Fitting a minibinder to a SnoaL-like domain

A site that mixes oily and charged side chains poses a chemical problem: a binder must cover the oily ones without stranding the charges away from water or a partner. Here a 64-residue minibinder faces such a site on a SnoaL-like domain-containing protein from leotiomyceta. All structures and binding effects below are computed predictions, not experimental measurements.

Target sequence: MASTSPSAVLRQRIEATVKSFLATFEDGSIQNDASIINRDVTDDCKRYILPAPLRQAFGLPDDFFFDNAKFEEAFAKDIGVLKFRNNILSDLVIDTEARRAAITAIAEVHEKTGEVYLSESAWFLYFNEDGSKVEKVTEFCDKDAIVRMAQASA

Starting binder: RRASFLALRKEAMMLRAYLSSDDTSPEARRRVVANARERVRELREEFGDDNPFLDEIEELLDEQ

Each trial makes one or more replacements in the running best, which is initially the starting binder.

1. Is M14R expected to raise or lower affinity? It is expected to lower it sharply. M14, on the binder's first helix, nestles among the target's I49, L54, R55, F64 and F66. The variant has no reliable pose, plausibly because arginine brings a charge into this largely oily pocket.

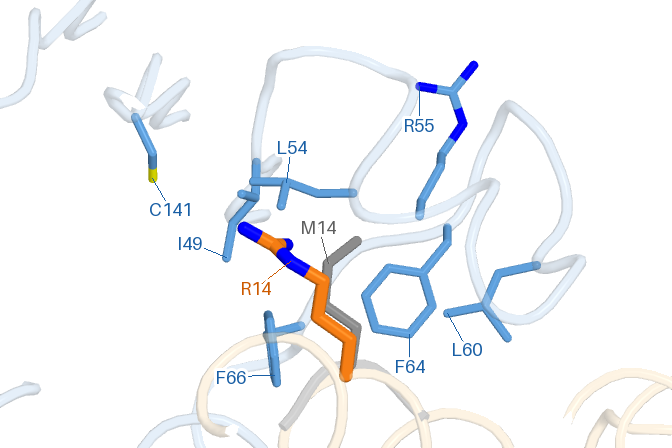
M14R overlaid on the earlier pose near target I49, L54 and F64, with the old side chain gray, the new one orange and target residues blue. These views use one predicted model apiece and draw its polar contacts as dashes; the text counts only contacts that most of the models share.

2. Does the M13Y variant bind more tightly than the running best? No, predicted binding is far weaker. The binder's M13 lies against target F66 and A74. Tyrosine's rigid ring may be too bulky there, although the variant's placement is uncertain.

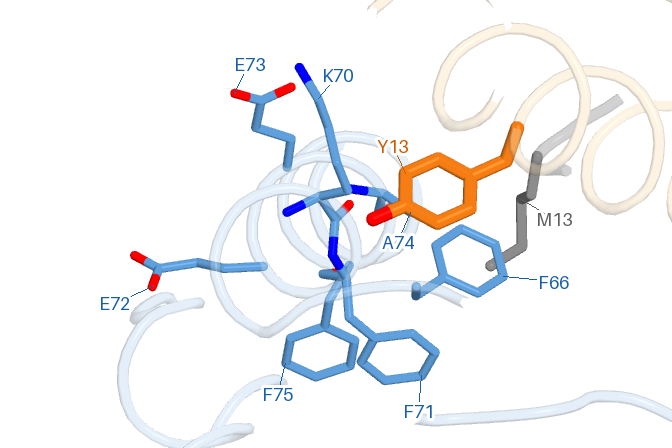
M13Y overlaid on the earlier pose near target F66, F71 and A74.

3. Does F5V leave the target more firmly bound? No, about as firmly, by prediction. Valine gives up the ring's contacts with target E111 and Y117, and binder R9 loses its salt bridge to target D78. Neither interaction seems essential here, and F5 stays.

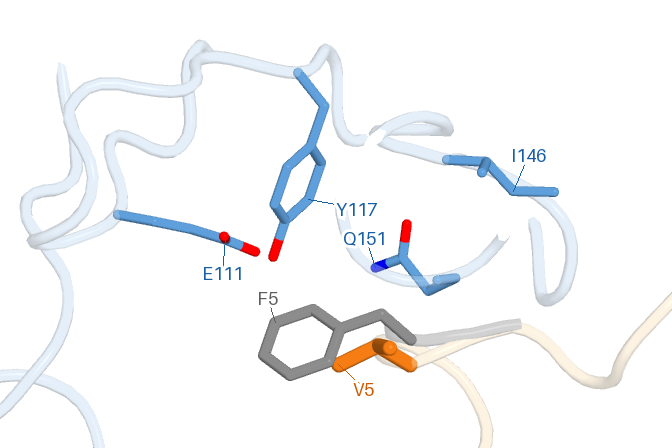
F5V near target E111 and Y117.

4. Are K10R and A17I expected to enhance or reduce affinity? They are expected to reduce it greatly. Binder K10 pairs with target E139, while binder A17 sits against target F64, F66 and K70. Either larger side chain could crowd the interface, but no dependable pose emerges to suggest which.

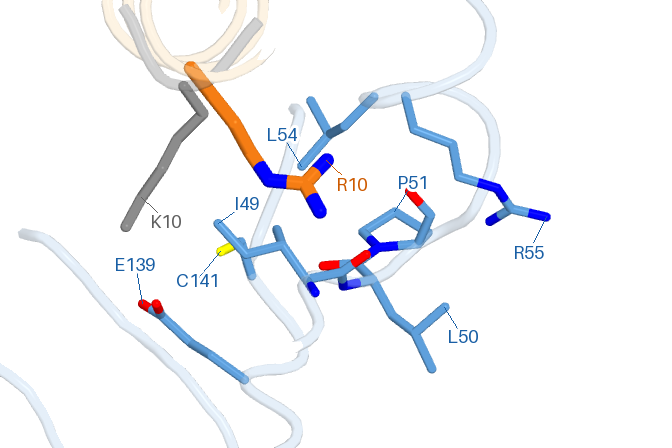
K10R overlaid on the earlier pose near target E139 and C141.

5. Does the binder hold tighter with F5L and Y18L? No, modelled binding is much weaker, with no trustworthy pose. Binder Y18 normally rests on target loop residues L60, P61 and F64. Since position 5 tolerates valine, losing the broad ring at 18 is the likelier cause, though it is not tested alone.

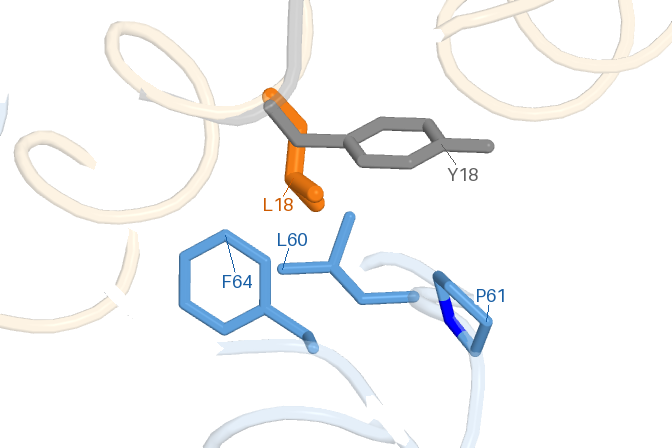
Y18L overlaid on the earlier pose near target L60, P61 and F64.

6. Do A3Y and K10I give a firmer grip? No, the predicted grip is similar, and neither is kept. Binder position 3 loses its contact with target V147. Isoleucine at 10 trades the salt bridge to target E139 for a nonpolar contact with target I49, which may compensate.

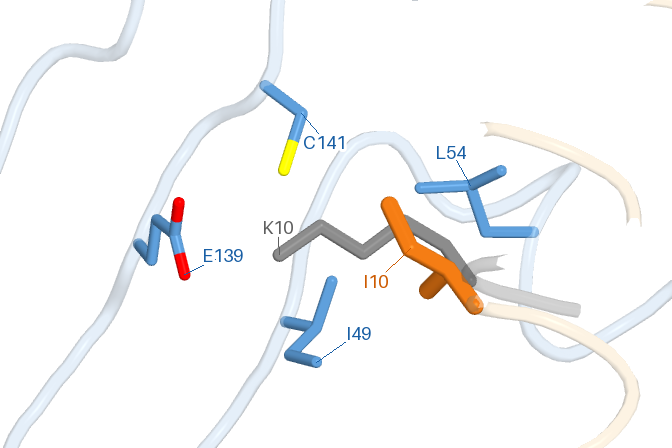
K10I near target I49, E139 and C141.

7. Should we expect K10V and A17S to raise or lower affinity? Neither: computed affinity holds level, and the running best stands. Valine only grazes target I49 and L54, again suggesting that lysine's salt bridge is dispensable. Serine, nearly as small as alanine, keeps the contacts with target F64, F66 and K70.

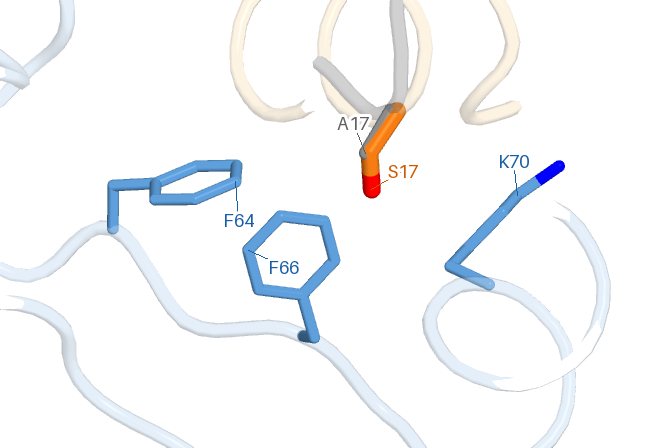
A17S near target F64, F66 and K70.

8. Does the variant with A3I and L6I bind more tightly? No, predicted binding is essentially unchanged, so both are set aside. Contacts with target V147 and K143 disappear, and binder I6 merely brushes target Y117 and I146. The contacts do not explain why this costs so little.

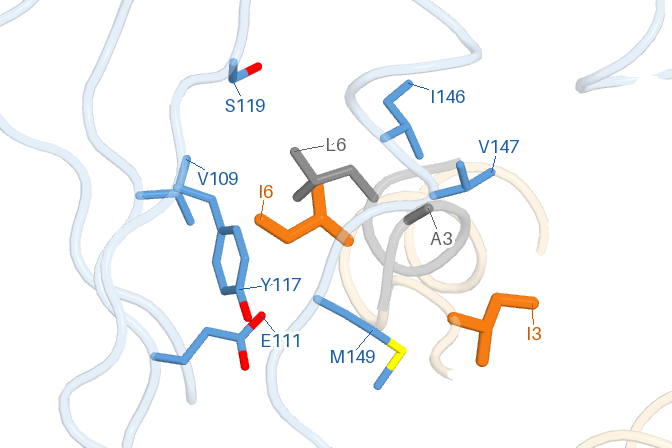
L6I and A3I near target Y117, I146 and V147.

9. Does L6P leave the target more firmly held? Yes, more firmly in the prediction, and it joins the running best. Proline keeps the contact with target Y117 and exchanges target I146 for A145, while binder R9 loses its bridge to target D78. Proline often suits the start of a helix and may steady this one, but the contacts alone do not explain the gain.

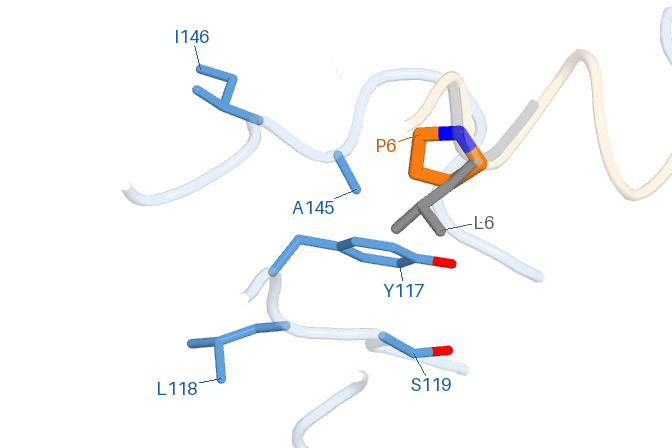
L6P near target Y117, A145 and I146.

10. Are P6W and A36T expected to strengthen or weaken binding? They are expected to weaken it severely, leaving the pose uncertain. Binder P6 meets target Y117 and A145, and A36, on the binder's second helix, meets target F58. Bulky tryptophan or branched threonine could overfill its space.

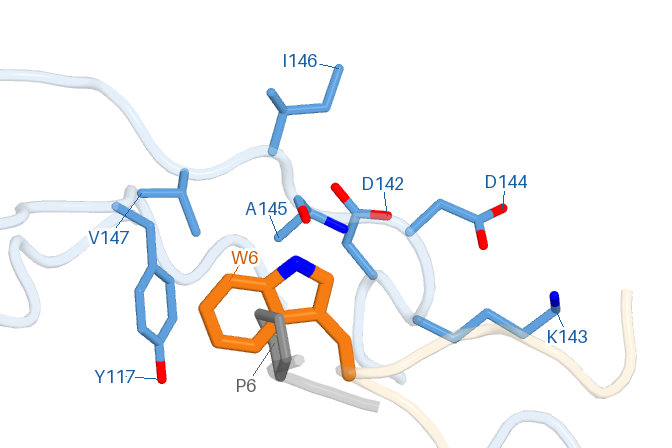
P6W overlaid on the earlier pose near target Y117 and A145.

11. Do E11A and A36S make a tighter binder? Yes, predicted binding is far tighter, and both carry forward. Alanine removes a negative charge from beside the target's nonpolar L54, A57 and F58, while still touching F58. Serine makes a hydrogen bond to that phenylalanine's backbone, and binder R2 gains a salt bridge to target E115. Both replacements make chemical sense, but their shares cannot be separated.

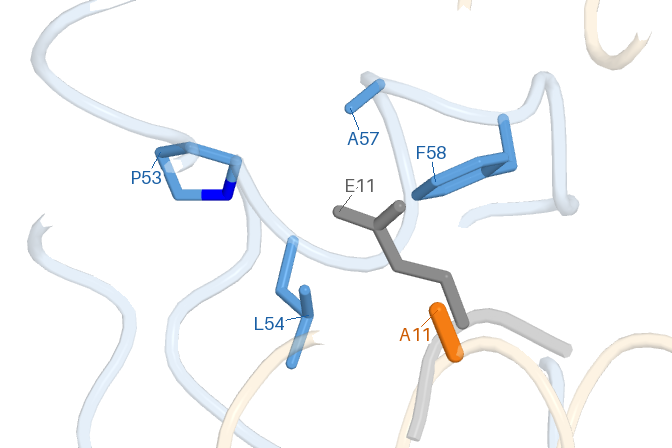
E11A near target L54, A57 and F58.

12. Is the target held more firmly with F5R, P6F and S36A? No, less firmly, by prediction. Arginine forms a salt bridge with target E111, and phenylalanine reaches target S119 and C141. However, alanine cannot supply serine's hydrogen bond to target F58, and binder R2 loses its hold on target E111, E115 and Y117. The losses apparently outweigh the gains.

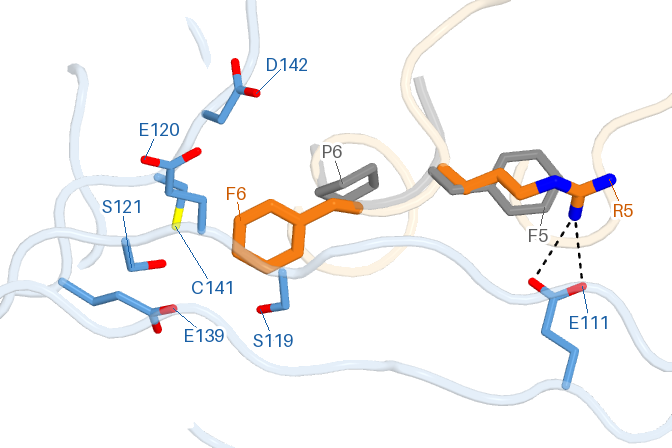
P6F and F5R near target E111, S119 and C141.

13. Are R1L, P6W and M14W expected to raise or lower affinity? They are expected to lower it steeply, and no convincing pose results. Leucine cannot keep binder R1's salt bridge to target E115, and the tryptophans may crowd target Y117 and the pocket around binder M14. Any of the three could contribute.

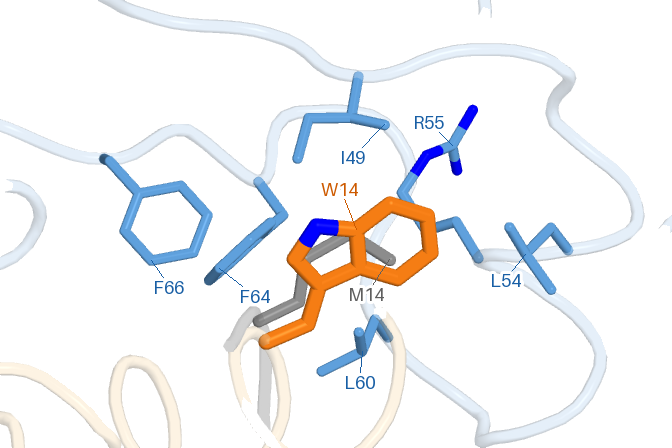
M14W near target I49, L54, F64 and F66.

14. Does the binder hold tighter with just P6F and S36A? No, computed binding is far weaker. Phenylalanine touches target Y117, S119 and D142, but the hydrogen bond to target F58 and binder R2's bridge to target E111 are gone. Trial 12 differs only by F5R and fares less badly, so that arginine may cushion the loss by pairing with target E111.

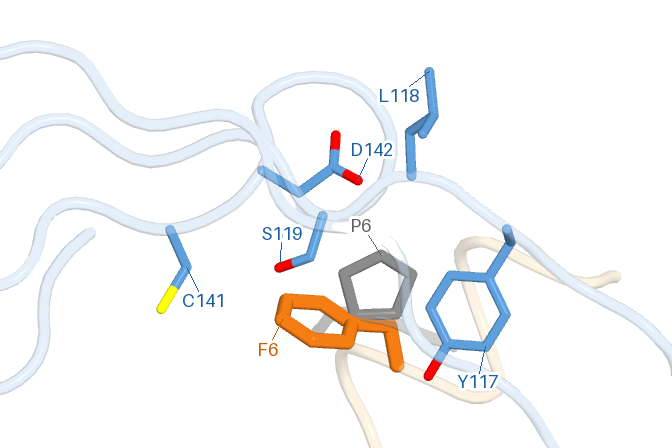
P6F near target Y117, S119 and D142.

15. Do R1S, N35K and R39T secure the target more firmly? Yes, the predicted hold is firmer, and all three are kept. On the binder's second helix, lysine lies along target A57, F58 and G59, a stretch asparagine hardly reaches. Threonine preserves the hydrogen bond to target A57's backbone, while serine gives up the bridge to target E115. Fuller coverage around target F58 may explain the joint gain.

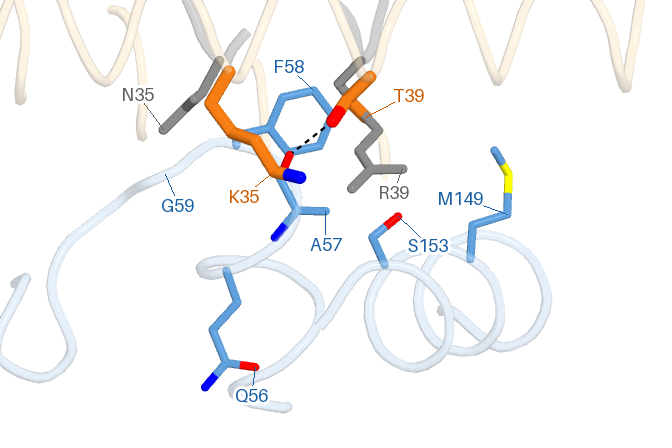
R39T and N35K near target A57, F58 and G59.

16. Should L8E, K35R and E42D enhance or reduce affinity? They are predicted to reduce it. Arginine retains lysine's contacts, but binder positions 8 and 42 nearly lose touch with target I146 and M149, and binder F5 and P6 leave target Y117. A new charge beside an oily residue, or aspartate's shorter reach, could be responsible.

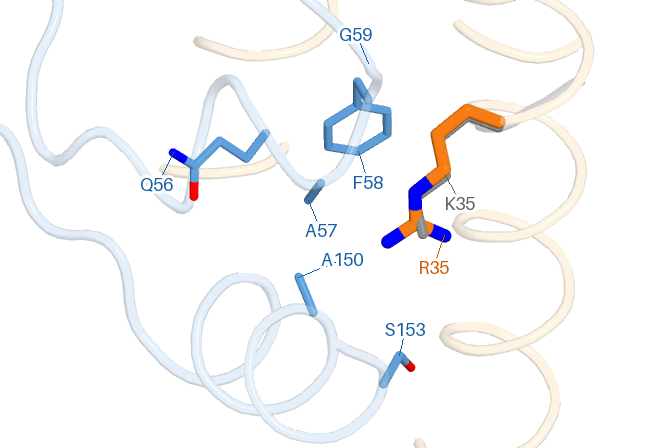
K35R near target A57, F58 and G59.

17. Does the V32E variant bind more tightly? No, predicted binding is far weaker, and its pose is unresolved. Binder V32 only skims target F58 and G59, so lost contacts explain little. Glutamate may be poorly hydrated there, or may unsettle the binder's own fold.

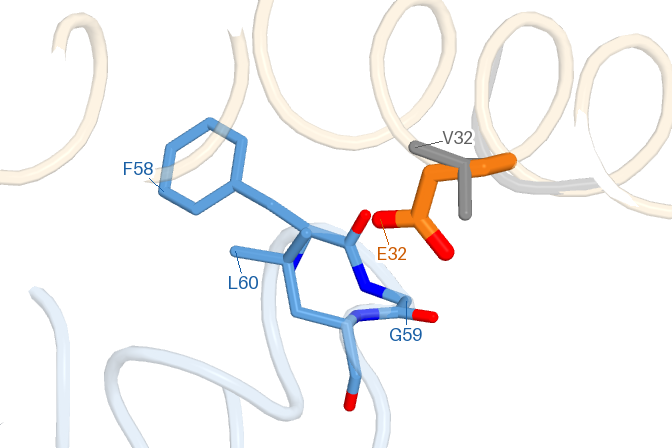
V32E overlaid on the earlier pose near target F58, G59 and L60.

18. Does K35T leave the target more firmly bound? No, about as firmly in the model, so lysine stays. Threonine loses target A57 but still covers F58 and G59, suggesting that this coverage matters more than a positive charge.

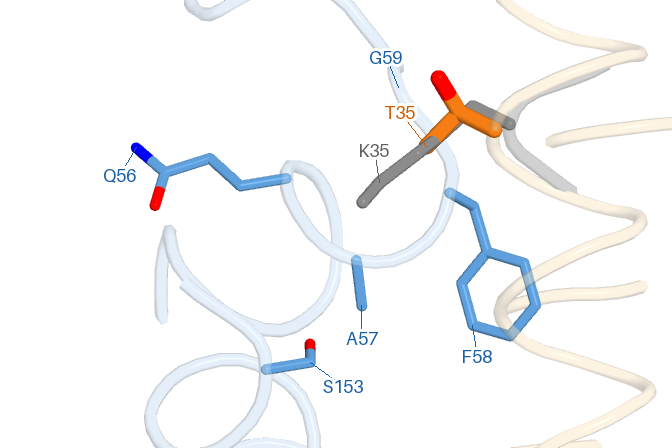
K35T near target A57, F58 and G59.

19. Are M13S, K35R and E56A expected to raise or lower affinity? They are expected to do neither, and none is adopted. Serine keeps target F66 but loses F71 and A74, arginine preserves lysine's contacts, and alanine, on the binder's third helix, lets go of target K77. New contacts from binder K10 to target I49 and L54 may offset these losses.

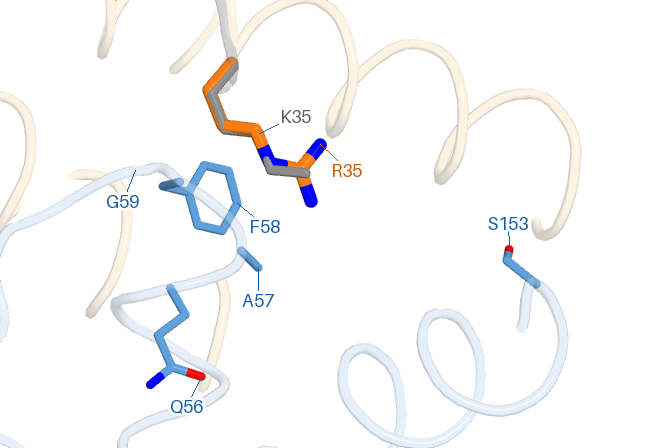
K35R beside target Q56, A57, F58 and G59.

The overall best is the design from trial 15, carrying R1S, L6P, E11A, N35K, A36S and R39T. It is predicted to bind far better than the starting binder, with a confidently modelled interface.

Final binder: SRASFPALRKAAMMLRAYLSSDDTSPEARRRVVAKSRETVRELREEFGDDNPFLDEIEELLDEQ

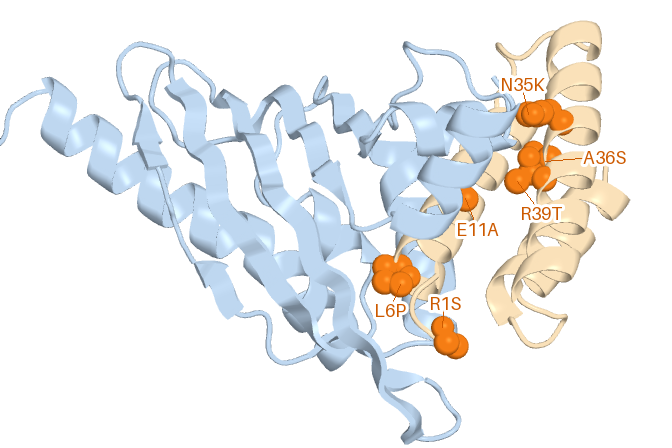
The final complex, with the target pale blue, the binder pale orange and side chains that differ from the start as orange spheres.

So what does this target want? The predictions favor a first helix that covers the target's oily patch, with flexible, nonpolar M14 at its center, probably supported by aromatic Y18 and a small residue at 17. Around target F58, they favor the binder's small, uncharged A11 together with S36, whose hydroxyl, like that of binder T39, can reach the target backbone. Binder position 35 appears to need contact more than charge, and compact proline suits position 6, beside target Y117.

The predictions argue against arginine at binder position 14, glutamate at 32 and tyrosine at 13. Large aromatics at 6 also look risky, though they appear only alongside other replacements. Salt bridges to target D78 and E139 seem more negotiable than a close, uncrowded fit over the nonpolar surface.